# Nanobody mutations against a DUF4194 domain-containing protein

The target is a DUF4194 domain-containing protein from Morganellaceae.

Target sequence: MSKFDRELQFIILNAAIDAYPYPTTIANFSDYVTDQIDTETEYKFRVNIAYLLEHGVIDIGLPRRITSLSIFDILESIIATKKGIDFMENDGGLSAILNVTTIKFHHDAIQEIANLIERTVQDPEDKQKFLTQLKQLPYETTKHISLELVSKGLTQIPDVVRWLGTYLN

Starting nanobody, numbered sequentially like the target: QVQLQESGGGLVQSGGSLRLSCAASRNLSSISSSGWYRQAPGNQRELVASINRDGDTFYVDSVKGRFTISRDIAENTVYLQMNSLNPEDTAVYYCKGTYLDDDKYGIYWGKGTQVTVSS

Co-folded model of the target and the binder:
């Protein structure tokens, strides 16, 4: 068994999130501290806390190195970070929601342009050509198009074929 | 600066009771947790009990059912009621607090109070 314990990492993260914005307390770890913490249990806590600290999902609320603190001081000082909270949220947290909203606008905007090409371009060969070019746009170009659609709206771009021509050449 | 002062220690016969008090110089409403530790001669200081800001308690197995930690926020005092004492409970008992100090938590210890349980 690896000294890195995924279940223990989630126990530590959940305890920190439950206590947020305050540090954890001994009570948050009662399933592991039923007597004095034995050497093996202390070692597993120290390894996995150090790992979580390096990933930035928790912080220690004290200004000291964890190697200079007793295990009980460490267990009373763990604070979740926004990264740790977002990681444990079912929807990926605020950061993921903001990123999904951006990606959804990009995807929806490109799909709306594709729908306009389907409705307005009569020639089947031209229709397929424009749809293919639309799918092949570099990400930065499609991001710019999406942001422009968000800011201006589709109704401000009445000639979508000509407007896309400014990006496709 | 947080100051913690224990009282209530002393000599007691086996089976007896004592109540320890820990007076804090800072408002307990600003704490994360309070606790009691003990140290017998030649041993490391060990956890006995803790209580957090929500009132949740923790006890090590050797004292469950015999010891009760509590607090009085209005009096800024944490208590440890110790019943059914036996000679193995003999130690110096220390109060510990984790307090907010200028938006950082600090760990503070009392000077300790001696508890001696005679057979």
């Amino acid at each position: 068994m690896s000294k890195f314990d995924r279940e223990l990492q989630f126990i530590i993260l959940n305890a920190a999130i439950d206590a947020y914005p305050y540090p954890t307390t001994i009570a948050n770890f009662s399933d592991y501290v039923t007597d004095q913490i034995d050497t093996e249990t202390e070692y597993k806590f120290r390894v996995n806390i150090a790992y979580l600290l390096e990933h930035g999902v928790i912080d220690i609320g004290l200004p000291r190195r964890i190697t200079s603190l007793s295990i009980f001081d460490i267990l009373e000082s763990i604070i979740a970070t926004k990264k740790g909270i977002d990681f444990m949220e079912n929807d990926g947290g605020l950061s993921a929601i903001l990123n999904v909203t951006t990606i959804k606008f990009h995807h929806d905007a490109i799909q709306e342009i594709a729908n306009l090409i389907e409705r307005t371009v009569q020639d089947p060969e031209d229709k397929q050509k424009f749809l293919t070019q639309l799918k092949q746009l570099p990400y930065e170009t499609t991001k710019h198009i999406s942001l422009e659609l968000v800011s201006k709206g589709l109704t401000q771009i009445p000639d979508v074929v000509r407007w896309l021509g400014t990006y496709l050449n | 600066q947080v100051q913690l002062q224990e009282s209530g220690g002393g000599l007691v016969q086996s089976g007896g009771s004592l109540r320890l008090s820990c007076a804090a110089s800072r408002n307990l409403s600003s704490i994360s947790s309070s606790g009691w530790y003990r140290q017998a001669p030649g041993n490391q200081r060990e956890l006995v009990a803790s209580i957090n800001r929500d009132g949740d308690t923790f006890y090590v197995d050797s004292v469950k059912g015999r010891f009760t930690i509590s607090r009085d926020i209005a009096e800024n005092t944490v208590y440890l009621q110790m019943n059914s004492l036996n000679p193995e409970d003999t130690a110096v008992y220390y109060c510990k607090g984790t307090y907010l100090d200028d938006d950082k938590y600090g760990i503070y210890w009392g000077k300790g109070t001696q508890v001696t349980v005679s057979s």

All structures and effects described here are model predictions, and none was tested in an experiment.

## F58L

F58L, in the binder's CDR2, was predicted to strengthen binding and became the baseline. Leucine lay against target I26, S30 and V33, just as phenylalanine had, although binder D61 stopped packing against target D35. This largely nonpolar patch may suit a compact, branched side chain better than a ring.

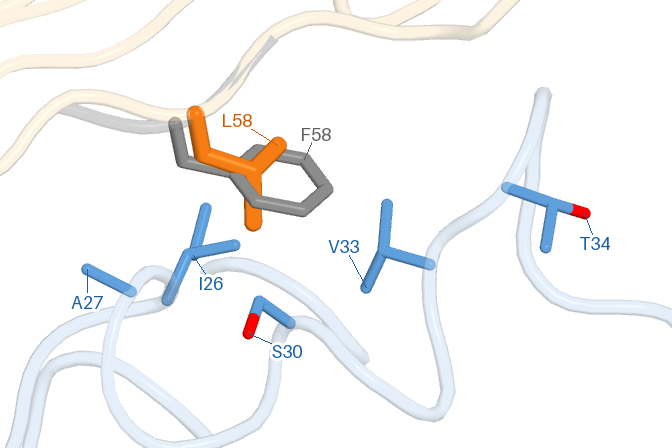
F58L beside target I26, S30 and V33, with the old side chain gray, the new one orange and target residues blue. In every panel, a dashed line is a polar contact in that particular model; the text goes by what most predictions agree on, which may be fewer bonds.

## L58Y

With L58Y, the modelled interaction got much weaker. Leucine had covered target I26, S30 and V33, whereas the mutant could not be placed reliably. Since phenylalanine had fitted here, tyrosine's added hydroxyl was the likely problem.

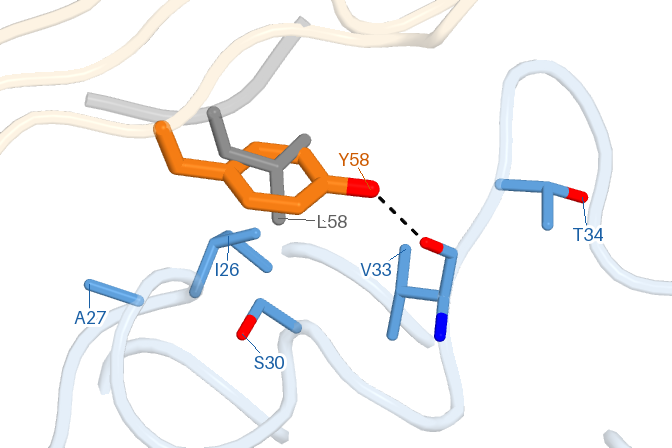
L58Y with target I26, A27, S30 and V33.

## S50T

The CDR2 mutation S50T outperformed the baseline by a wide margin in silico and was kept. Serine had only grazed target I26, while threonine lightly touched I26, A27 and E76. Its extra methyl may have filled a small gap, but such faint contacts hardly explain the size of the gain. Binder E46 also came near target D35, another negative charge.

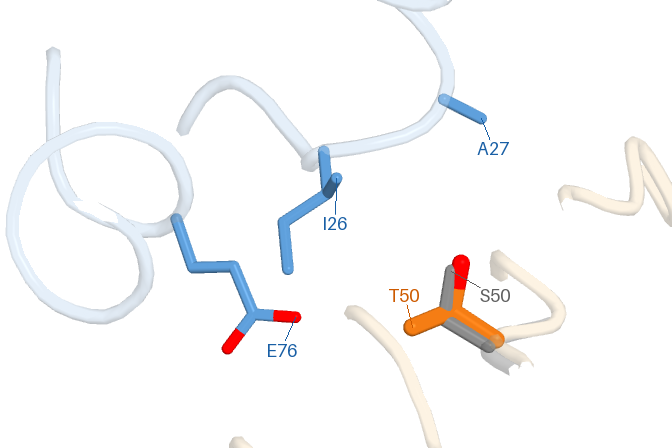
S50T with target I26, A27 and E76.

## Y105M

Y105M, in CDR3, left predicted binding about the same and was not adopted. Tyrosine had rested on target P23, and flexible methionine reached G61, L62 and S77 as well. Touching more of the target brought no evident benefit.

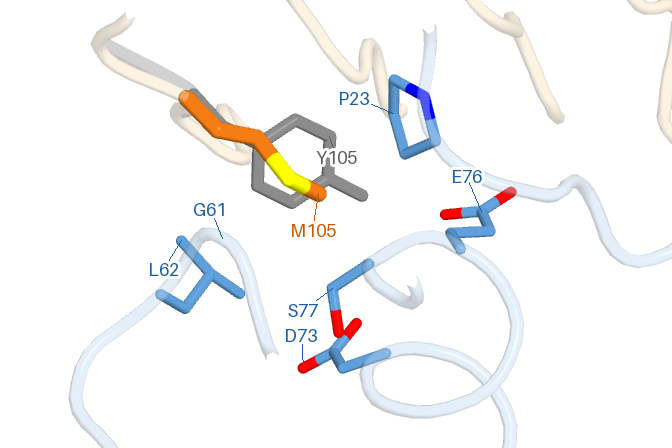
Y105M with target P23, G61, L62 and S77.

## T98Y

The CDR3 mutant T98Y performed much like the baseline in silico, so threonine stayed. Threonine had just brushed target E76, whereas tyrosine lay against P23, L62, E76 and S77. Meanwhile, binder L47 lost its packing with target I26, and binder K96 its salt bridge to E76. Gains and losses may have cancelled.

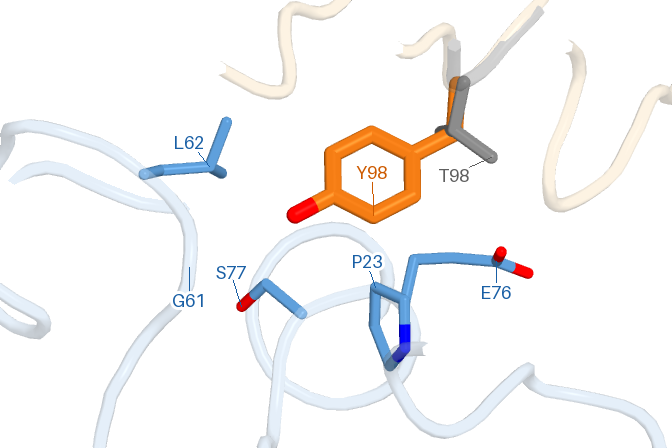
T98Y with target P23, L62, E76 and S77.

## T50F

T50F was predicted to destabilize the complex severely. Threonine had sat lightly against target I26, A27 and E76, but phenylalanine yielded no trustworthy binding arrangement. A space that accepted serine and favored threonine was probably too tight for a ring.

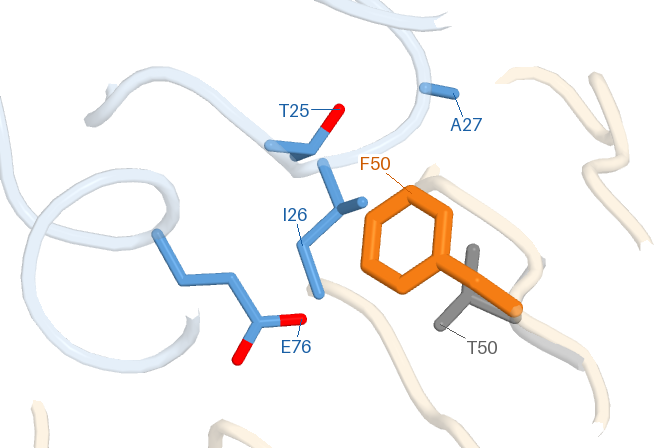
T50F laid onto the baseline's pose, with target T25, I26, A27 and E76.

## I107T

In CDR3, I107T weakened the modelled interaction and was dropped. Isoleucine had pressed against target L62 and D73, which the smaller, more polar threonine scarcely reached. Lost hydrophobic contact with L62 was a plausible cause.

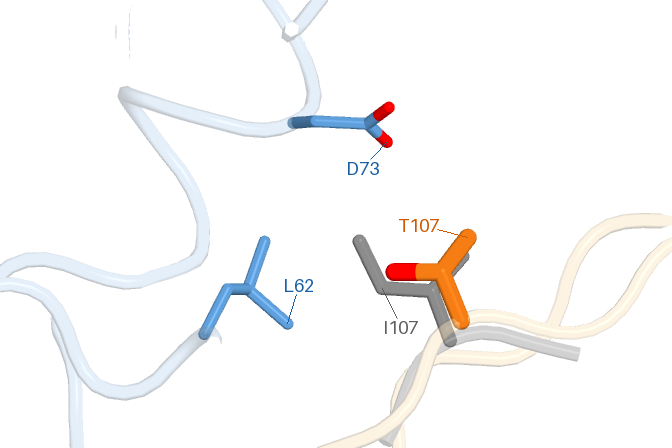
I107T with target L62 and D73.

## L58E

L58E underperformed badly in silico. In this baseline leucine nestled among target I26, A27, S30 and V33; with glutamate, the model settled on no dependable pose. Burying a charge against that patch would likely cost hydration with little in return.

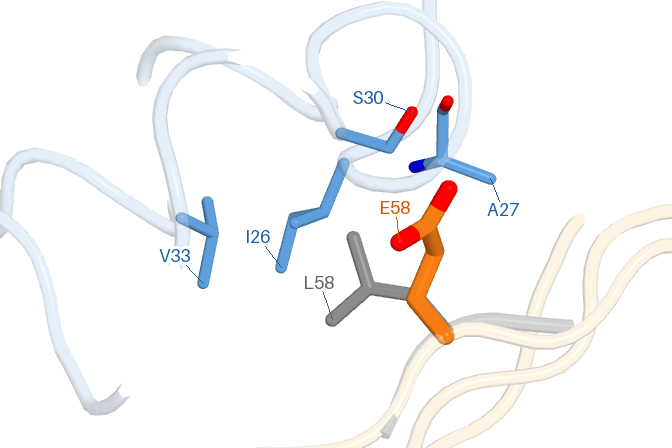
L58E laid onto the baseline's pose, with target I26, A27, S30 and V33.

## S32N

The CDR1 mutation S32N was predicted to stabilize the complex and was carried forward. Serine had skimmed target P23, T24 and T25. Asparagine formed a hydrogen bond to the backbone of P23, suggesting that its longer amide side chain could reach a partner that serine could not.

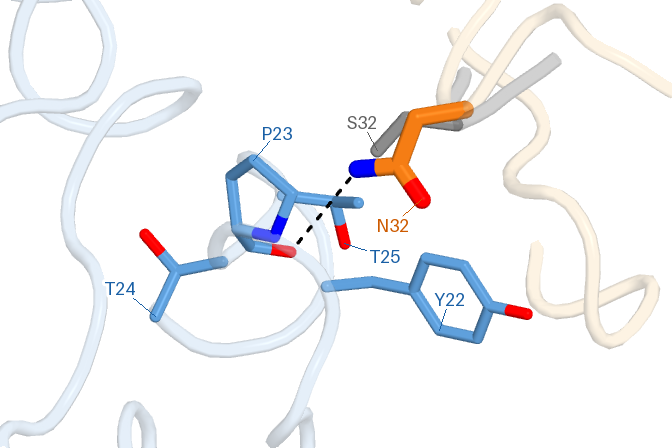
S32N with target P23, T24 and T25.

## L58M

Predicted binding weakened with L58M, and leucine was retained. Methionine kept contact with target I26, S30 and V33 but not A27. Binder T50 settled against I26 and binder E46 moved away from target D35, while binder S62 lost its hydrogen bonds to D35. The unbranched side chain may have seated the nanobody a little differently.

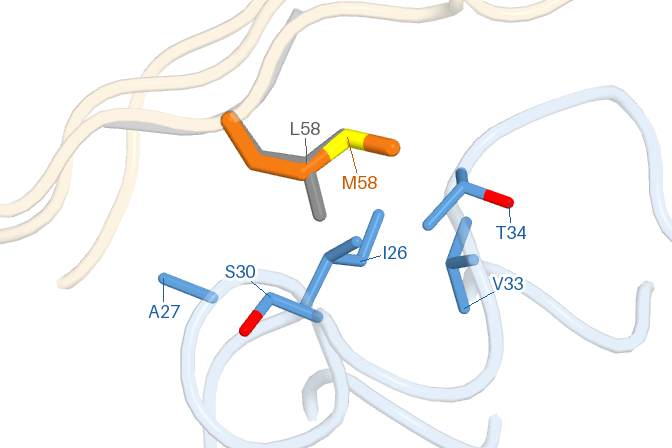
L58M with target I26, A27, S30 and V33.

## K104H

K104H, in CDR3, made no appreciable difference in silico and was not kept. Neither lysine nor histidine touched the target consistently, which probably explains the indifference.

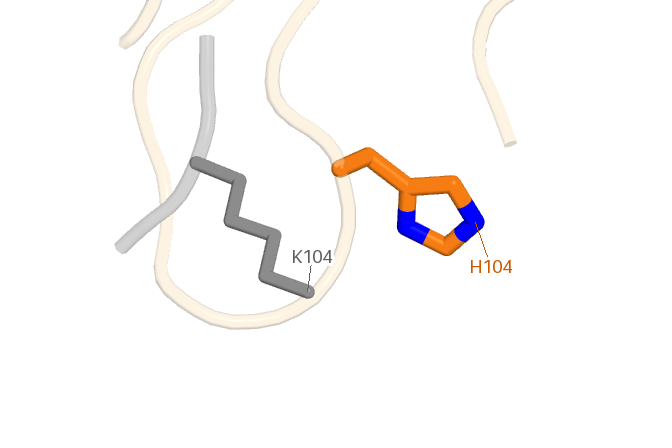
K104H with the old binder laid onto the new pose and no target residue close enough to draw.

## T98L

The modelled interaction was essentially unchanged by T98L, so the baseline stood. Both threonine, in this baseline, and leucine leaned on target E76, while binder S33 lost its packing with target T25. As with tyrosine, extra bulk here offered no net advantage.

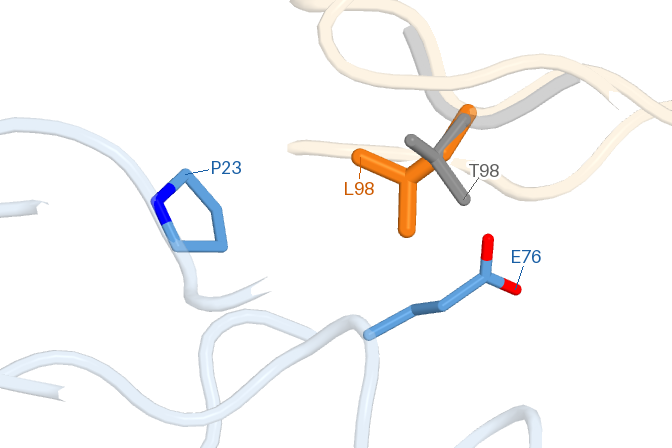
T98L with target P23 and E76.

## R53F

R53F, in CDR2, was predicted to weaken binding and was discarded. Arginine had lain against target Y22, but phenylalanine found no lasting partner, and binder S33 lost its packing with target T25. Arginine's length and flexibility may have been needed to reach the tyrosine ring.

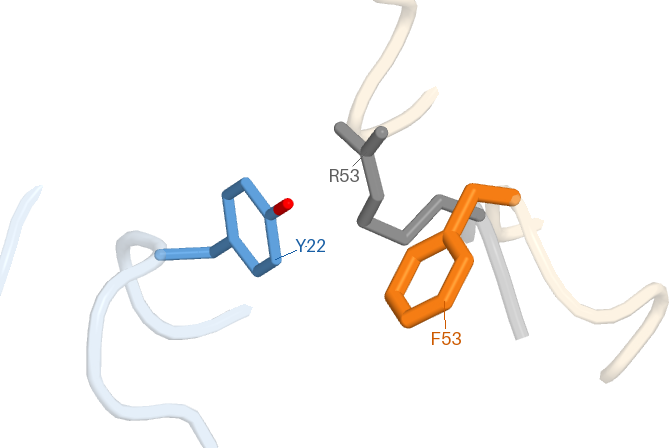
R53F with target Y22.

## L58G

L58G was predicted to destabilize the complex greatly. Without a side chain, this position gave up its contacts with target I26, A27, S30 and V33, probably leaving a cavity. Binder T50 closed against I26 and binder E46 drew away from target D35, but these shifts did not make up the loss.

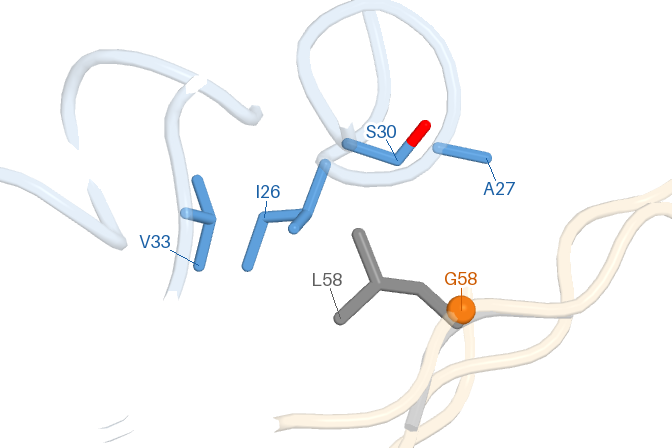
L58G with target I26, A27, S30 and V33.

## K96Q

The CDR3 mutant K96Q underperformed the baseline in silico. Lysine had formed salt bridges with target D73 and E76, whereas neutral glutamine made only glancing contact, suggesting that the charge mattered. Binder S62 also lost a hydrogen bond to target D35, while binder T50 gained packing with target I26 and binder E46 left the vicinity of D35.

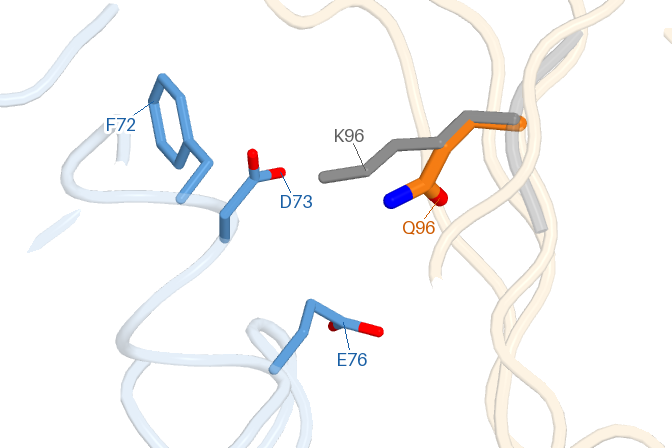
K96Q with target F72, D73 and E76.

## I107F

I107F neither strengthened nor weakened predicted binding noticeably, and isoleucine remained. Phenylalanine preserved the contacts with target L62 and D73 and extended to E76. Together with the threonine mutant, this suggested that the site needed hydrophobic bulk but tolerated different shapes.

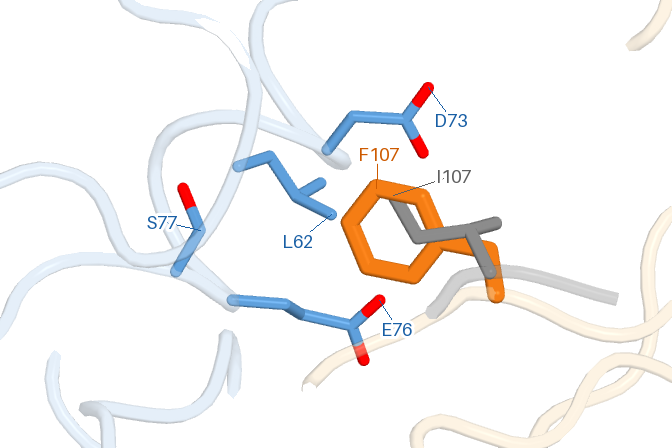
I107F with target L62, D73 and E76.

## What the predictions favor

The best design combined S32N, S50T and F58L. It far outperformed the starting nanobody in silico, and its interface was modelled with confidence.

Final sequence: QVQLQESGGGLVQSGGSLRLSCAASRNLSSINSSGWYRQAPGNQRELVATINRDGDTLYVDSVKGRFTISRDIAENTVYLQMNSLNPEDTAVYYCKGTYLDDDKYGIYWGKGTQVTVSS

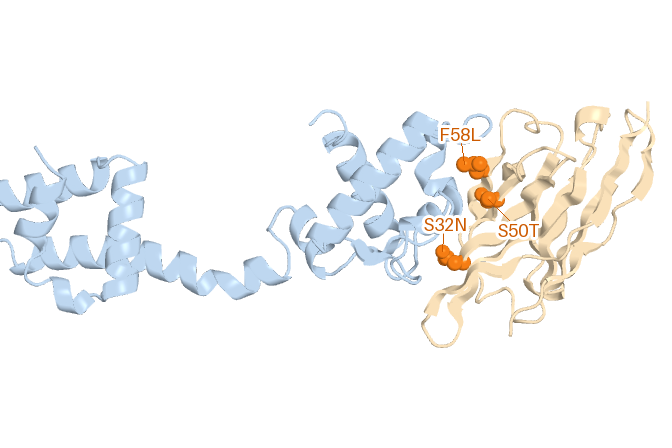
The final complex, with the target pale blue, the binder pale orange and side chains that differ from the start as orange spheres.

The predictions favored a close fit around target I26, A27, S30 and V33. Binder position 58 did best with leucine: phenylalanine and methionine were poorer, and tyrosine, glutamate and glycine far poorer. Nearby, position 50 did best with small, branched threonine and did not accommodate phenylalanine.

Elsewhere, the models preferred lysine at binder position 96 opposite target D73 and E76, asparagine at 32 bonding to the target P23 backbone, arginine at 53 against target Y22, and a sizeable hydrophobic residue at 107 against target L62. Neutralizing 96, putting phenylalanine at 53 or shrinking 107 to threonine each weakened predicted binding. The mutations tried at 98, 104 and 105 changed little.

Other binder residues supported the modelled interface but were never mutated. Y37 and L47 covered target F72, while S33, N52, D61 and S62 hydrogen-bonded to target E76, T25, T34 and D35, respectively. Overall, the predictions favored side chains matched in size and polarity to their site, and added contact alone was no guarantee of a gain.